The surface that the binder covers is mostly helical. It takes in the N-terminal region of the target, the loop that follows and a helix further along the chain, mixing aliphatic and aromatic side chains with polar and charged ones. The target is Complex III subunit VII from Peronosporaceae, and the binder is a minibinder of 78 residues.

Target sequence: MSLISKVAGLYQKSISKSFGMYGLKYDDALVDTAAIQTALHWVNGEDYQARTKRIARAADCSLKRSYLPDEIQAIQRPLDFYVSQKAVEAEKLAAERAELTRW

Starting binder sequence: SPHFPENYSRIYRRGSNIFIVQVVPRYLFIFDVRNLPLAVVPLEEDGSLSEAAIRRLREVAEEGSPEEREVIERVLNQ

Co-folded model of the target and the binder:
Amino acid sequence: MSLISKVAGLYQKSISKSFGMYGLKYDDALVDTAAIQTALHWVNGEDYQARTKRIARAADCSLKRSYLPDEIQAIQRPLDFYVSQKAVEAEKLAAERAELTRW
Amino acid sequence: SPHFPENYSRIYRRGSNIFIVQVVPRYLFIFDVRNLPLAVVPLEEDGSLSEAAIRRLREVAEEGSPEEREVIERVLNQ
């Protein structure tokens, strides 16, 4: 395991803990680019509703100056990249379409 | 009250800290360099902060480091 991999792992652990205390996923806070907008459109309605509920819960935690109970924090999956994975696919499709239509 | 468009995103460097302030509709997120949420507060439909959100941000600033206070004060003056 390289030094760079160890540093990346420590950074992910810090992000995972911080977002988990609020019940957030990293992908809940992504900046709204064209690829992200497309990816969000591809997220099914159930997962989108869950995103909305997670964000509302995090705002409630912030307003109340509290964190989720430890038991709920333990089951969070903050590094579930449910949007950014789709955004990569959206960018690939856009690039393929651009190449095909340039002809 | 302060007002934020949907595509608002700013990076503030203070000492060794980097803060990110960004809008994810309909919420304002403030993170430090570790991507620790300092605050997540709702935005009104017009992009403004509610009185409760402003009060919460002032509390975070009051309890925070000088760098965190400065970033939050900039947010409150948007």

All structures and binding outcomes here are computational estimates, and none has been measured. Each round makes one or two substitutions in the best design so far, and they are carried forward only if the variant ranks better.

## Round 1: position 52

The substitution p.Ala52Glu is predicted to improve binding and is kept. The starting design cannot be placed reliably on the target, so there are no earlier contacts to compare. In the variant, Glu52, on the binder's helix, rests against target Leu63. Glutamate's methylene groups may give it a reach toward the leucine that alanine lacks, while its charge can remain in water.

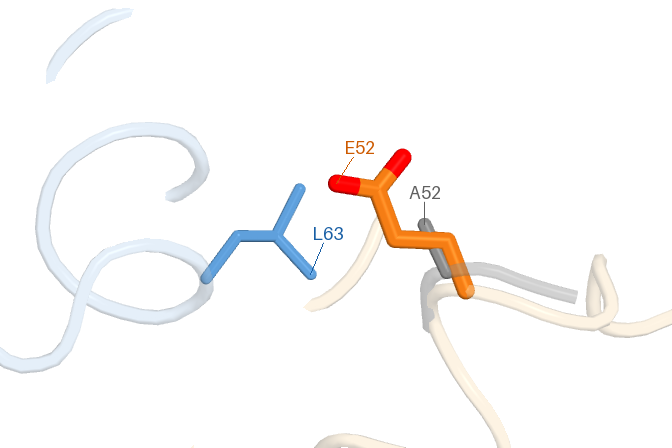
Close-up of p.Ala52Glu, with the old side chain in gray, the new one in orange and target Leu63 in blue. In every panel, a dashed line is a polar contact in that particular model; a bond that most other predictions lack is treated as absent in the text.

## Round 2: positions 38 and 40

With p.Leu38Phe and p.Val40Thr together, the modelled interaction gets much weaker, and both are dropped. On the binder's fourth strand, Leu38 only grazes target Tyr22, whereas Val40 lies against target Ala58 and Ala59 and hydrogen-bonds through its backbone to Ser62. The variant has no dependable placement. A hydroxyl beside the alanines or extra bulk at position 38 could be responsible.

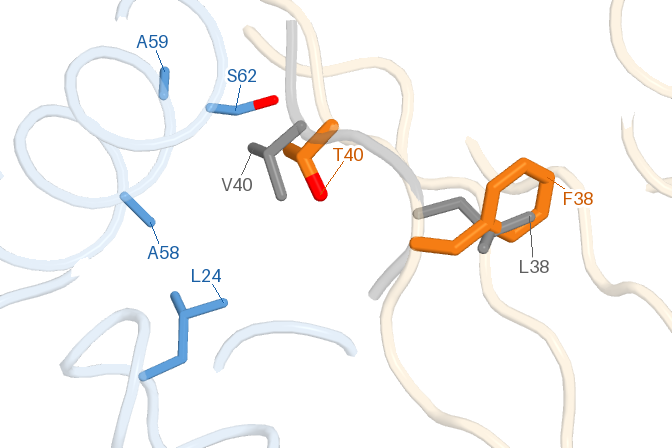
The p.Val40Thr and p.Leu38Phe variant laid onto the earlier design's pose, with target Leu24, Ala58, Ala59 and Ser62.

## Round 3: position 42

Predicted binding is essentially unchanged by p.Pro42Glu, so proline stays. Pro42, on the fourth strand, touches target Leu63, while glutamate finds no lasting partner. Elsewhere, binder Arg34 gains a backbone hydrogen bond to target Ser14, and binder Arg56 loses its packing against Ser62. The gains and losses may offset each other.

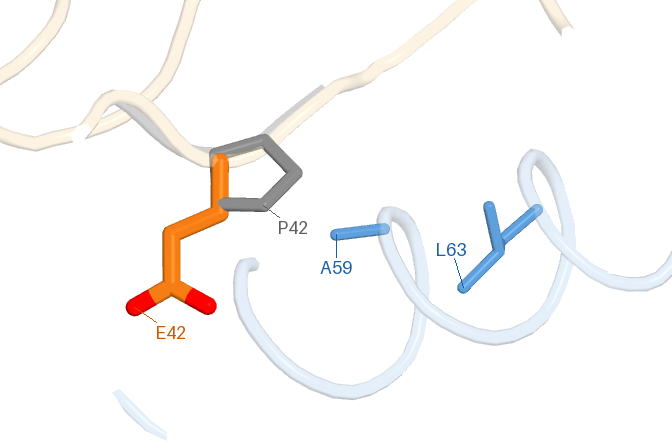
Close-up of p.Pro42Glu with target Ala59 and Leu63.

## Round 4: positions 35 and 40

The pair p.Asn35Gln and p.Val40Leu ranks far worse and is discarded. Beforehand, these fourth-strand residues meet separate patches of the target: Asn35 lies on Ile15 and Phe19, and Val40 on Ala58 and Ala59. Afterwards, the arrangement of the complex is uncertain. Each side chain grows by just one carbon, which suggests a tight fit at one site or both.

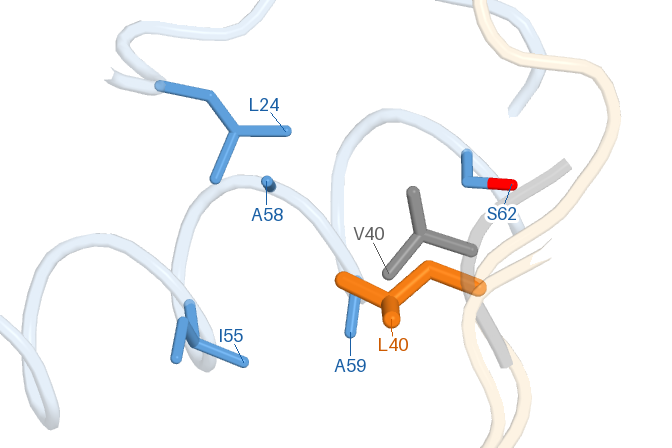
The p.Val40Leu substitution amid target Leu24, Ile55, Ala58, Ala59 and Ser62.

## Round 5: position 27

Predicted binding is sharply reduced by p.Tyr27Phe, and tyrosine is retained. Tyr27, on the binder's third strand, covers target Ile55, Ala56 and Ala59. Phenylalanine keeps the ring and would seem to suit this nonpolar patch, yet the binder no longer docks convincingly. The hydroxyl appears to matter, although the contacts do not explain why.

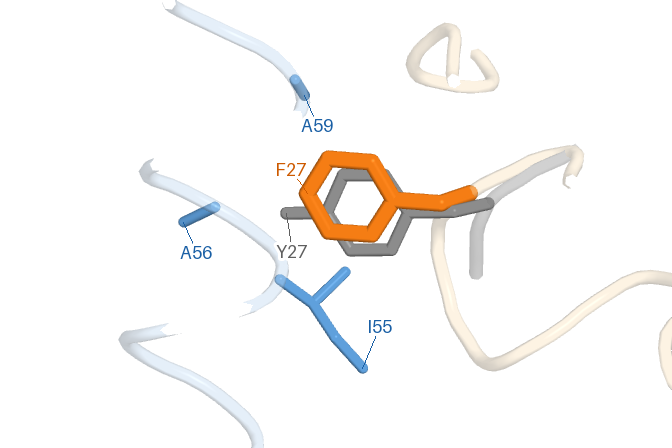
The p.Tyr27Phe substitution beside target Ile55, Ala56 and Ala59.

## Round 6: position 56

The p.Arg56Trp variant is far inferior by the score and is set aside. From the binder's helix, Arg56 hydrogen-bonds to the backbone of target Ser62 and lies along Ser62, Leu63 and Arg65, despite the last one's like charge. With tryptophan, no trustworthy arrangement emerges. Its broad, rigid ring may not fit where a flexible chain does.

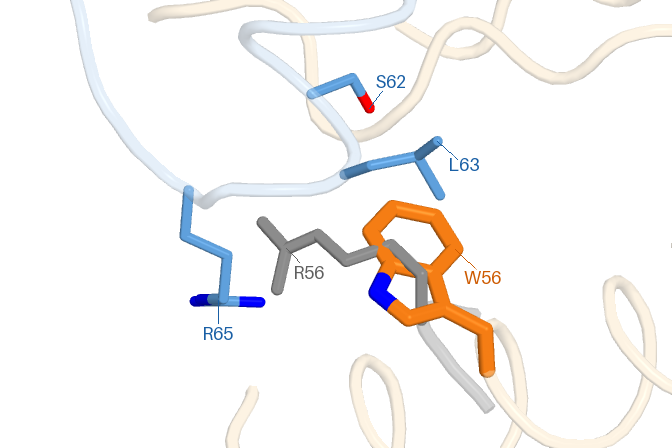
Close-up of p.Arg56Trp with target Ser62, Leu63 and Arg65.

## Round 7: position 36

With p.Leu36Gly, the modelled interaction gets much stronger, and Gly36 joins Glu52 in the best design so far. On the fourth strand, leucine only brushes target Ser14 and Ser18, and glycine is just as lightly engaged with Ser18 and Phe19.

The larger changes lie elsewhere. Binder Arg34 gains packing against target Tyr11 and a backbone hydrogen bond to Ser14, while binder Asn35 leaves Ile15 and Phe19, and Arg56 loses its packing against Ser62. Glycine has no side chain and permits unusual backbone angles, so it may let this stretch settle more comfortably against the target helix.

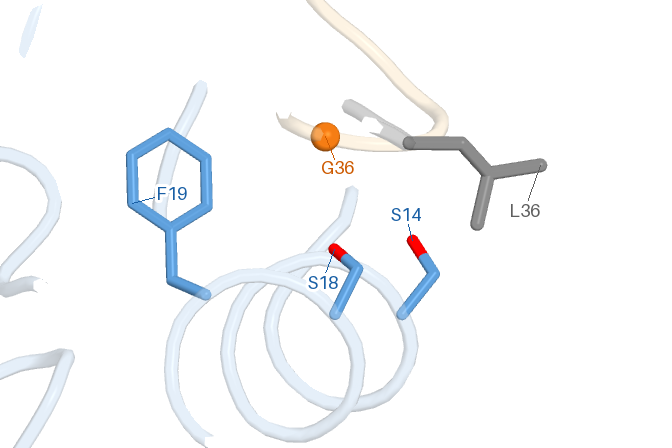
The p.Leu36Gly substitution near target Ser14, Ser18 and Phe19.

## Round 8: positions 25 and 63

Combining p.Pro25Gln and p.Glu63Tyr improves predicted binding, and both are carried forward. In a binder loop, Pro25 has no consistent partner, whereas Gln25 touches target Thr52 and hydrogen-bonds to it. On the binder's helix, Tyr63 gives up the salt bridge from Glu63 to target Arg65 without replacing it. Binder Ile18 also gains contact with target Val7, and Val33 with Ala8 and Tyr11. Pairing an amide with threonine is a plausible source of the gain, but this round cannot separate the substitutions.

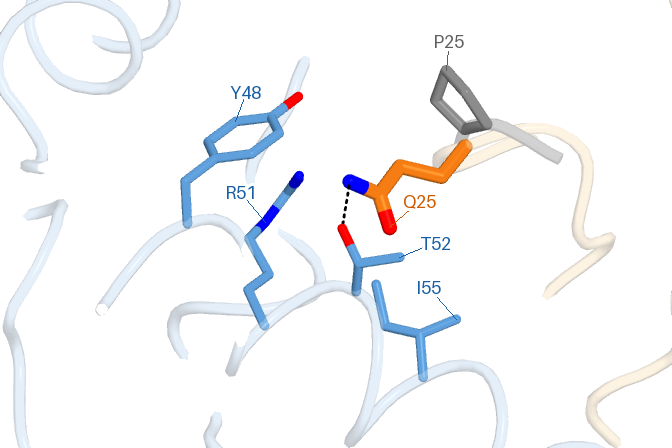
Close-up of p.Pro25Gln with target Tyr48, Arg51, Thr52 and Ile55.

## Round 9: position 41

The p.Val41Leu variant ranks about the same and is not adopted. Val41, on the fourth strand, skims target Leu63, and leucine skims both Ser62 and Leu63. Binder Val40 picks up contact with target Ala58, while Ile18 and Val33 lose theirs with target Val7 and Ala8, respectively. A longer side chain seems to offer little at this marginal position.

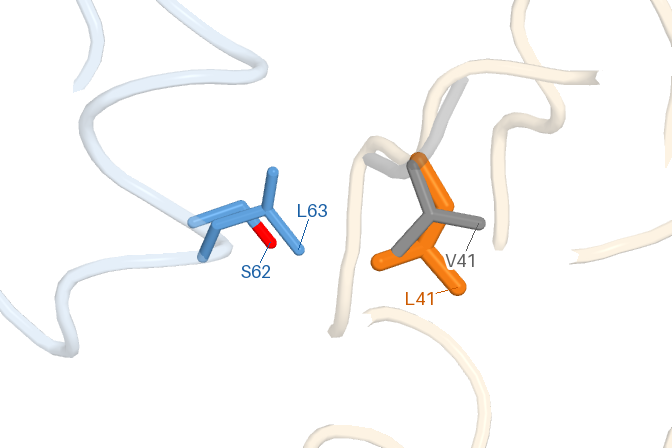
The p.Val41Leu substitution beside target Ser62 and Leu63.

## Round 10: positions 25 and 34

Together, p.Gln25His and p.Arg34Val are predicted to impair binding, so neither loop change is kept. His25 still touches target Thr52 but lacks the hydrogen bond, and Val34 preserves arginine's contact with target Tyr11. On the binder's second strand, Ile18, Ile20 and Val24 lose hold of target Val7, Ile4 and Val31, respectively. Either the missing bond or the lost packing could account for the decline.

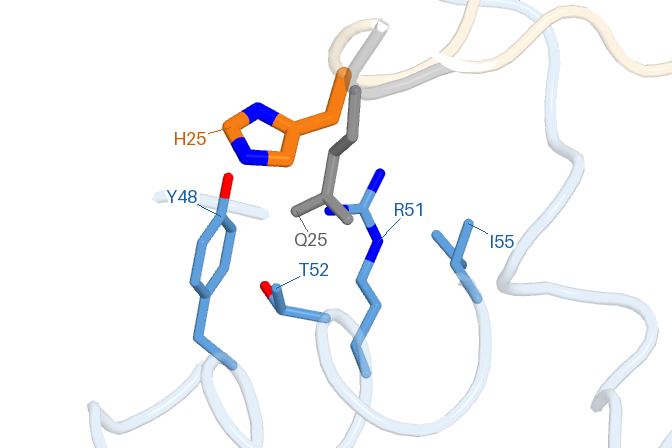
Close-up of p.Gln25His with target Tyr48, Arg51, Thr52 and Ile55.

## Round 11: position 36

The modelled interaction gets much weaker with p.Gly36Asn, and glycine remains. Both residues make only glancing contact with target Ile15, Ser18 and Phe19, but the variant loses the packing of binder Ile18 and Val33 against target Val7, and of Ile20 against Ile4. Since nonpolar leucine and polar asparagine both rank far below glycine, the position probably needs small size or backbone freedom.

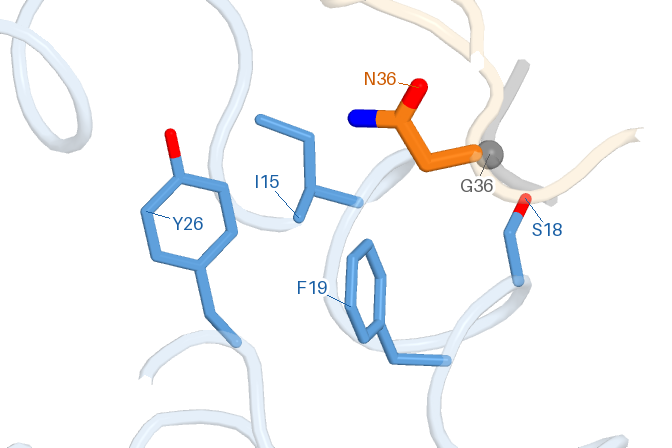
The p.Gly36Asn substitution among target Ile15, Ser18, Phe19 and Tyr26.

## Round 12: positions 34 and 38

A variant carrying p.Arg34Val and p.Leu38Gly ranks worse and is dropped. Val34 stays against target Tyr11, and its backbone gains hydrogen bonds to Ser14 and to the backbone of Ile15. Gly38, like leucine, scarcely meets target Tyr22. Binder Phe31 gains contact with target Phe19, but the second strand again loses packing against Val7, Ile4 and Val31. Added hydrogen bonds thus do not guarantee a better prediction. Val34 is shared with round 10, which casts suspicion on it without isolating its effect.

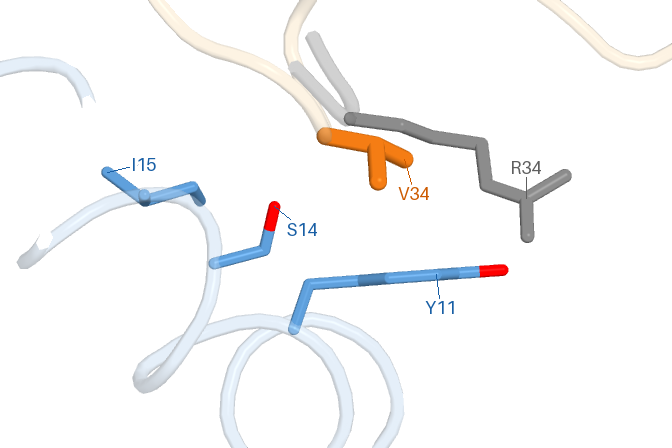
Close-up of p.Arg34Val with target Tyr11, Ser14 and Ile15.

## Round 13: position 33

The substitution p.Val33Ile leaves predicted binding about unchanged and is not retained. From its loop, Val33 contacts target Val7, Ala8 and Tyr11, whereas the larger isoleucine keeps only Val7, which binder Ile18 no longer reaches. In possible compensation, binder Phe31 meets target Ala29, the Arg34 backbone bonds to Ser14, and Arg56 no longer holds its charge close to target Arg65.

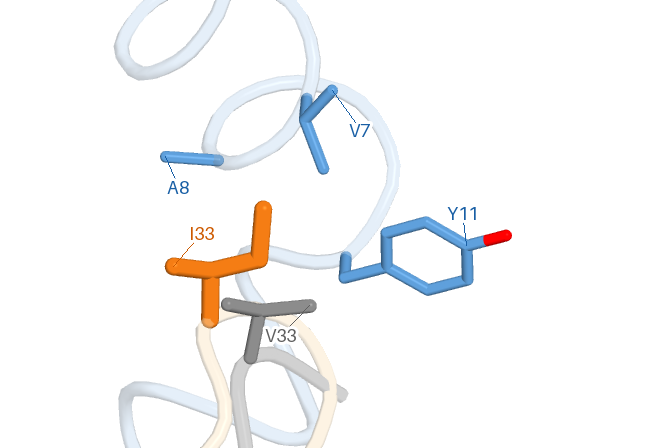
The p.Val33Ile substitution beside target Val7, Ala8 and Tyr11.

## Round 14: position 56

By the score, p.Arg56Leu is about level with the best design so far, so arginine stays. Leucine lies against target Ser62, Leu63 and Arg65, shedding both the hydrogen bond and the nearby like charge. Binder Gln22, Phe31 and Val40 gain packing as Ile18, Ile20 and Val24 lose some. Arginine's hydrogen bond therefore looks dispensable, and the trouble with tryptophan in round 6 more likely reflects size or shape.

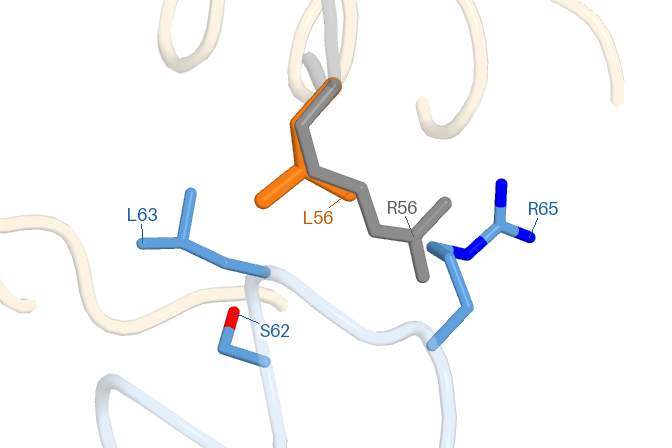
Close-up of p.Arg56Leu with target Ser62, Leu63 and Arg65.

## Round 15: position 31

With p.Phe31Tyr, the modelled interaction holds roughly steady, and the change is not kept. On the third strand, Phe31 contacts target Ile4, while tyrosine contacts Ala29 instead. The second strand loses packing against target Ile4, Val7 and Val31 at no clear cost, so those same losses may not fully explain rounds 10 and 12. Either aromatic ring seems acceptable here.

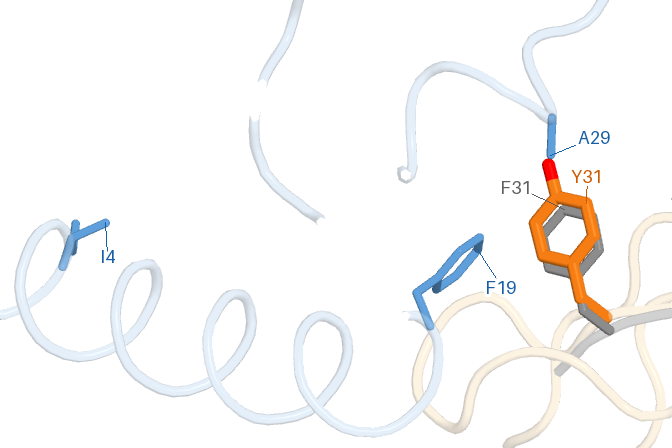
The p.Phe31Tyr substitution among target Ile4, Phe19 and Ala29.

## Round 16: positions 34 and 40

Introducing p.Arg34Asn with p.Val40Trp greatly reduces predicted binding, and both are rejected. Before the change, Arg34 leans on target Tyr11, and Val40 sits against target Ala59 with its backbone bonded to Ser62. After it, the binder's position is unresolved. An indole may well crowd the space that valine occupies, although a contribution from Asn34 cannot be excluded.

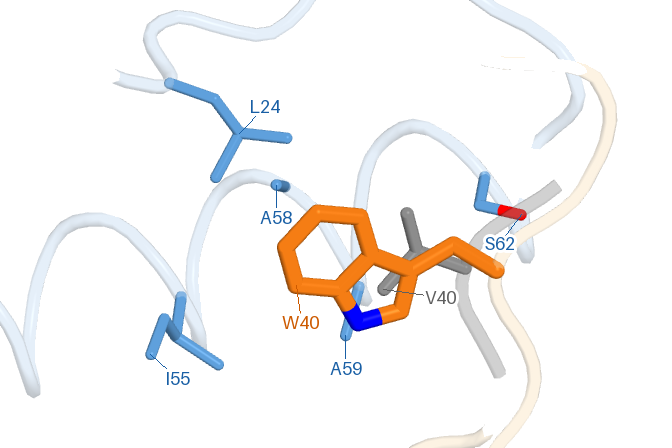
Close-up of p.Val40Trp with target Leu24, Ile55, Ala58, Ala59 and Ser62.

## Round 17: position 31

The p.Phe31Glu variant is inferior by the score, so phenylalanine remains. Glutamate gives up the contact with target Ile4 and only grazes Ala29. Binder Ile18, Ile20 and Val24 also part from target Val7, Ile4 and Ala29, respectively. Given that tyrosine is tolerated, this hydrophobic patch appears to accept a hydroxyl on a ring more readily than a charged side chain without one.

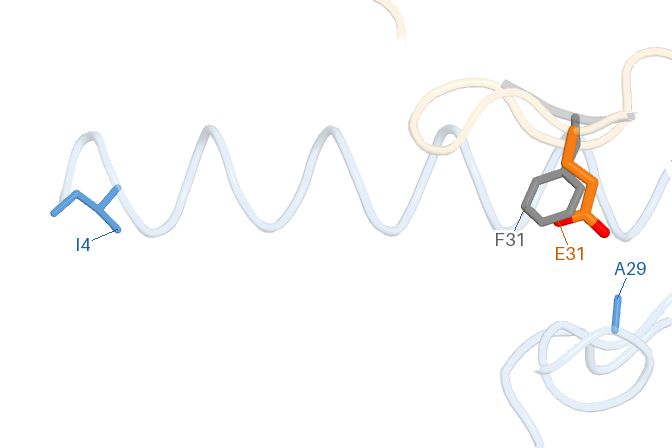
The p.Phe31Glu substitution near target Ile4 and Ala29.

## Round 18: positions 32 and 63

The pair p.Asp32Glu and p.Tyr63Glu ranks about the same and is not carried forward. On the third strand, Asp32 lightly touches target Ile15, while Glu32 has no persistent contact. Glu63 restores the salt bridge to target Arg65 that tyrosine cannot make, and binder Val33 loses contact with target Ala8. Surface salt bridges often contribute little because water competes for both charges, which may apply here.

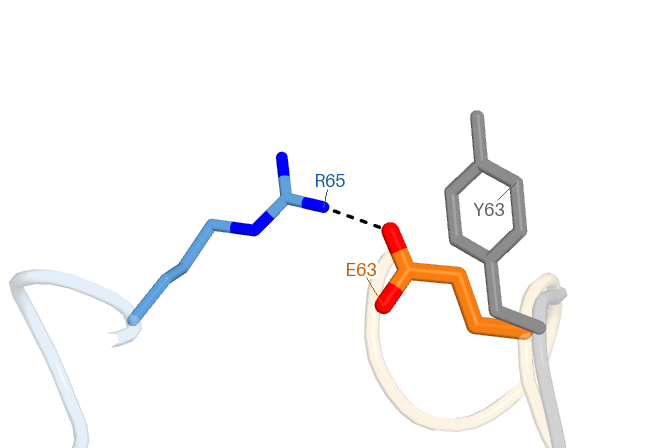
Close-up of p.Tyr63Glu with target Arg65.

## Round 19: position 32

On its own, p.Asp32Glu leaves predicted binding essentially unchanged, and aspartate stays. Again the faint contact with target Ile15 disappears, as does that between binder Val33 and target Ala8. Comparison with round 18 suggests that tyrosine and glutamate serve about equally at position 63, which makes Gln25 the likelier source of the gain in round 8.

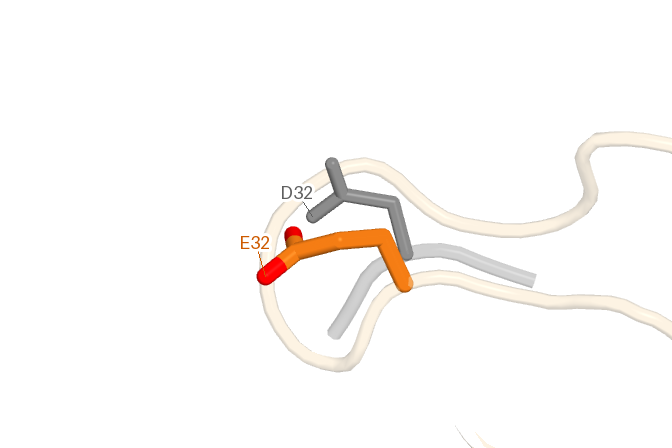
Close-up of p.Asp32Glu, with no target residue near enough to be drawn.

## The resulting design

The best design overall comes from round 8 and carries p.Pro25Gln, p.Leu36Gly, p.Ala52Glu and p.Glu63Tyr. It ranks far better than the starting design, and its interface is predicted with confidence.

Final binder sequence: SPHFPENYSRIYRRGSNIFIVQVVQRYLFIFDVRNGPLAVVPLEEDGSLSEEAIRRLREVAEYGSPEEREVIERVLNQ

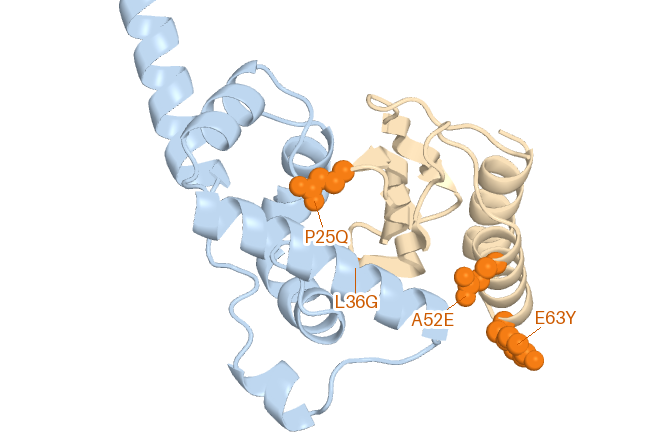
The whole final complex, with the target in pale blue, the binder in pale orange and the side chains that differ from the start as orange spheres.

The predictions favor a binder that presents a largely hydrophobic sheet to this target. Binder Ile11, Ile18, Ile20, Phe31, Val33 and Arg34 cover the target's N-terminal stretch from Leu3 to Tyr11, with an aromatic ring preferred over glutamate at position 31. Binder Val24 and Phe29 meet the region around target Ala29, and Pro37 lies on target Ser18, Phe19 and Tyr22. Hydrogen bonds from binder Gln22 to the Ala29 backbone and from the Asn35 backbone to Ser18 supplement this packing. Many of these roles rest on modelled contacts alone.

The clearest preferences are for glycine at binder position 36 and for tyrosine at 27, over target Ile55, Ala56 and Ala59. A compact valine at 40 and a hydrogen-bonding glutamine at 25 also appear favored, though that evidence comes from paired substitutions. Around target Leu63, the predictions favor glutamate over alanine at 52 and accept arginine or leucine at 56. Binder Glu59 supplies a salt bridge to target Arg65, and another from position 63 brings no evident gain.

The changes to avoid, according to the predictions, are adding a side chain at 36, removing the hydroxyl at 27, placing tryptophan at 56 or a negative charge at 31, and probably making position 40 larger or more polar.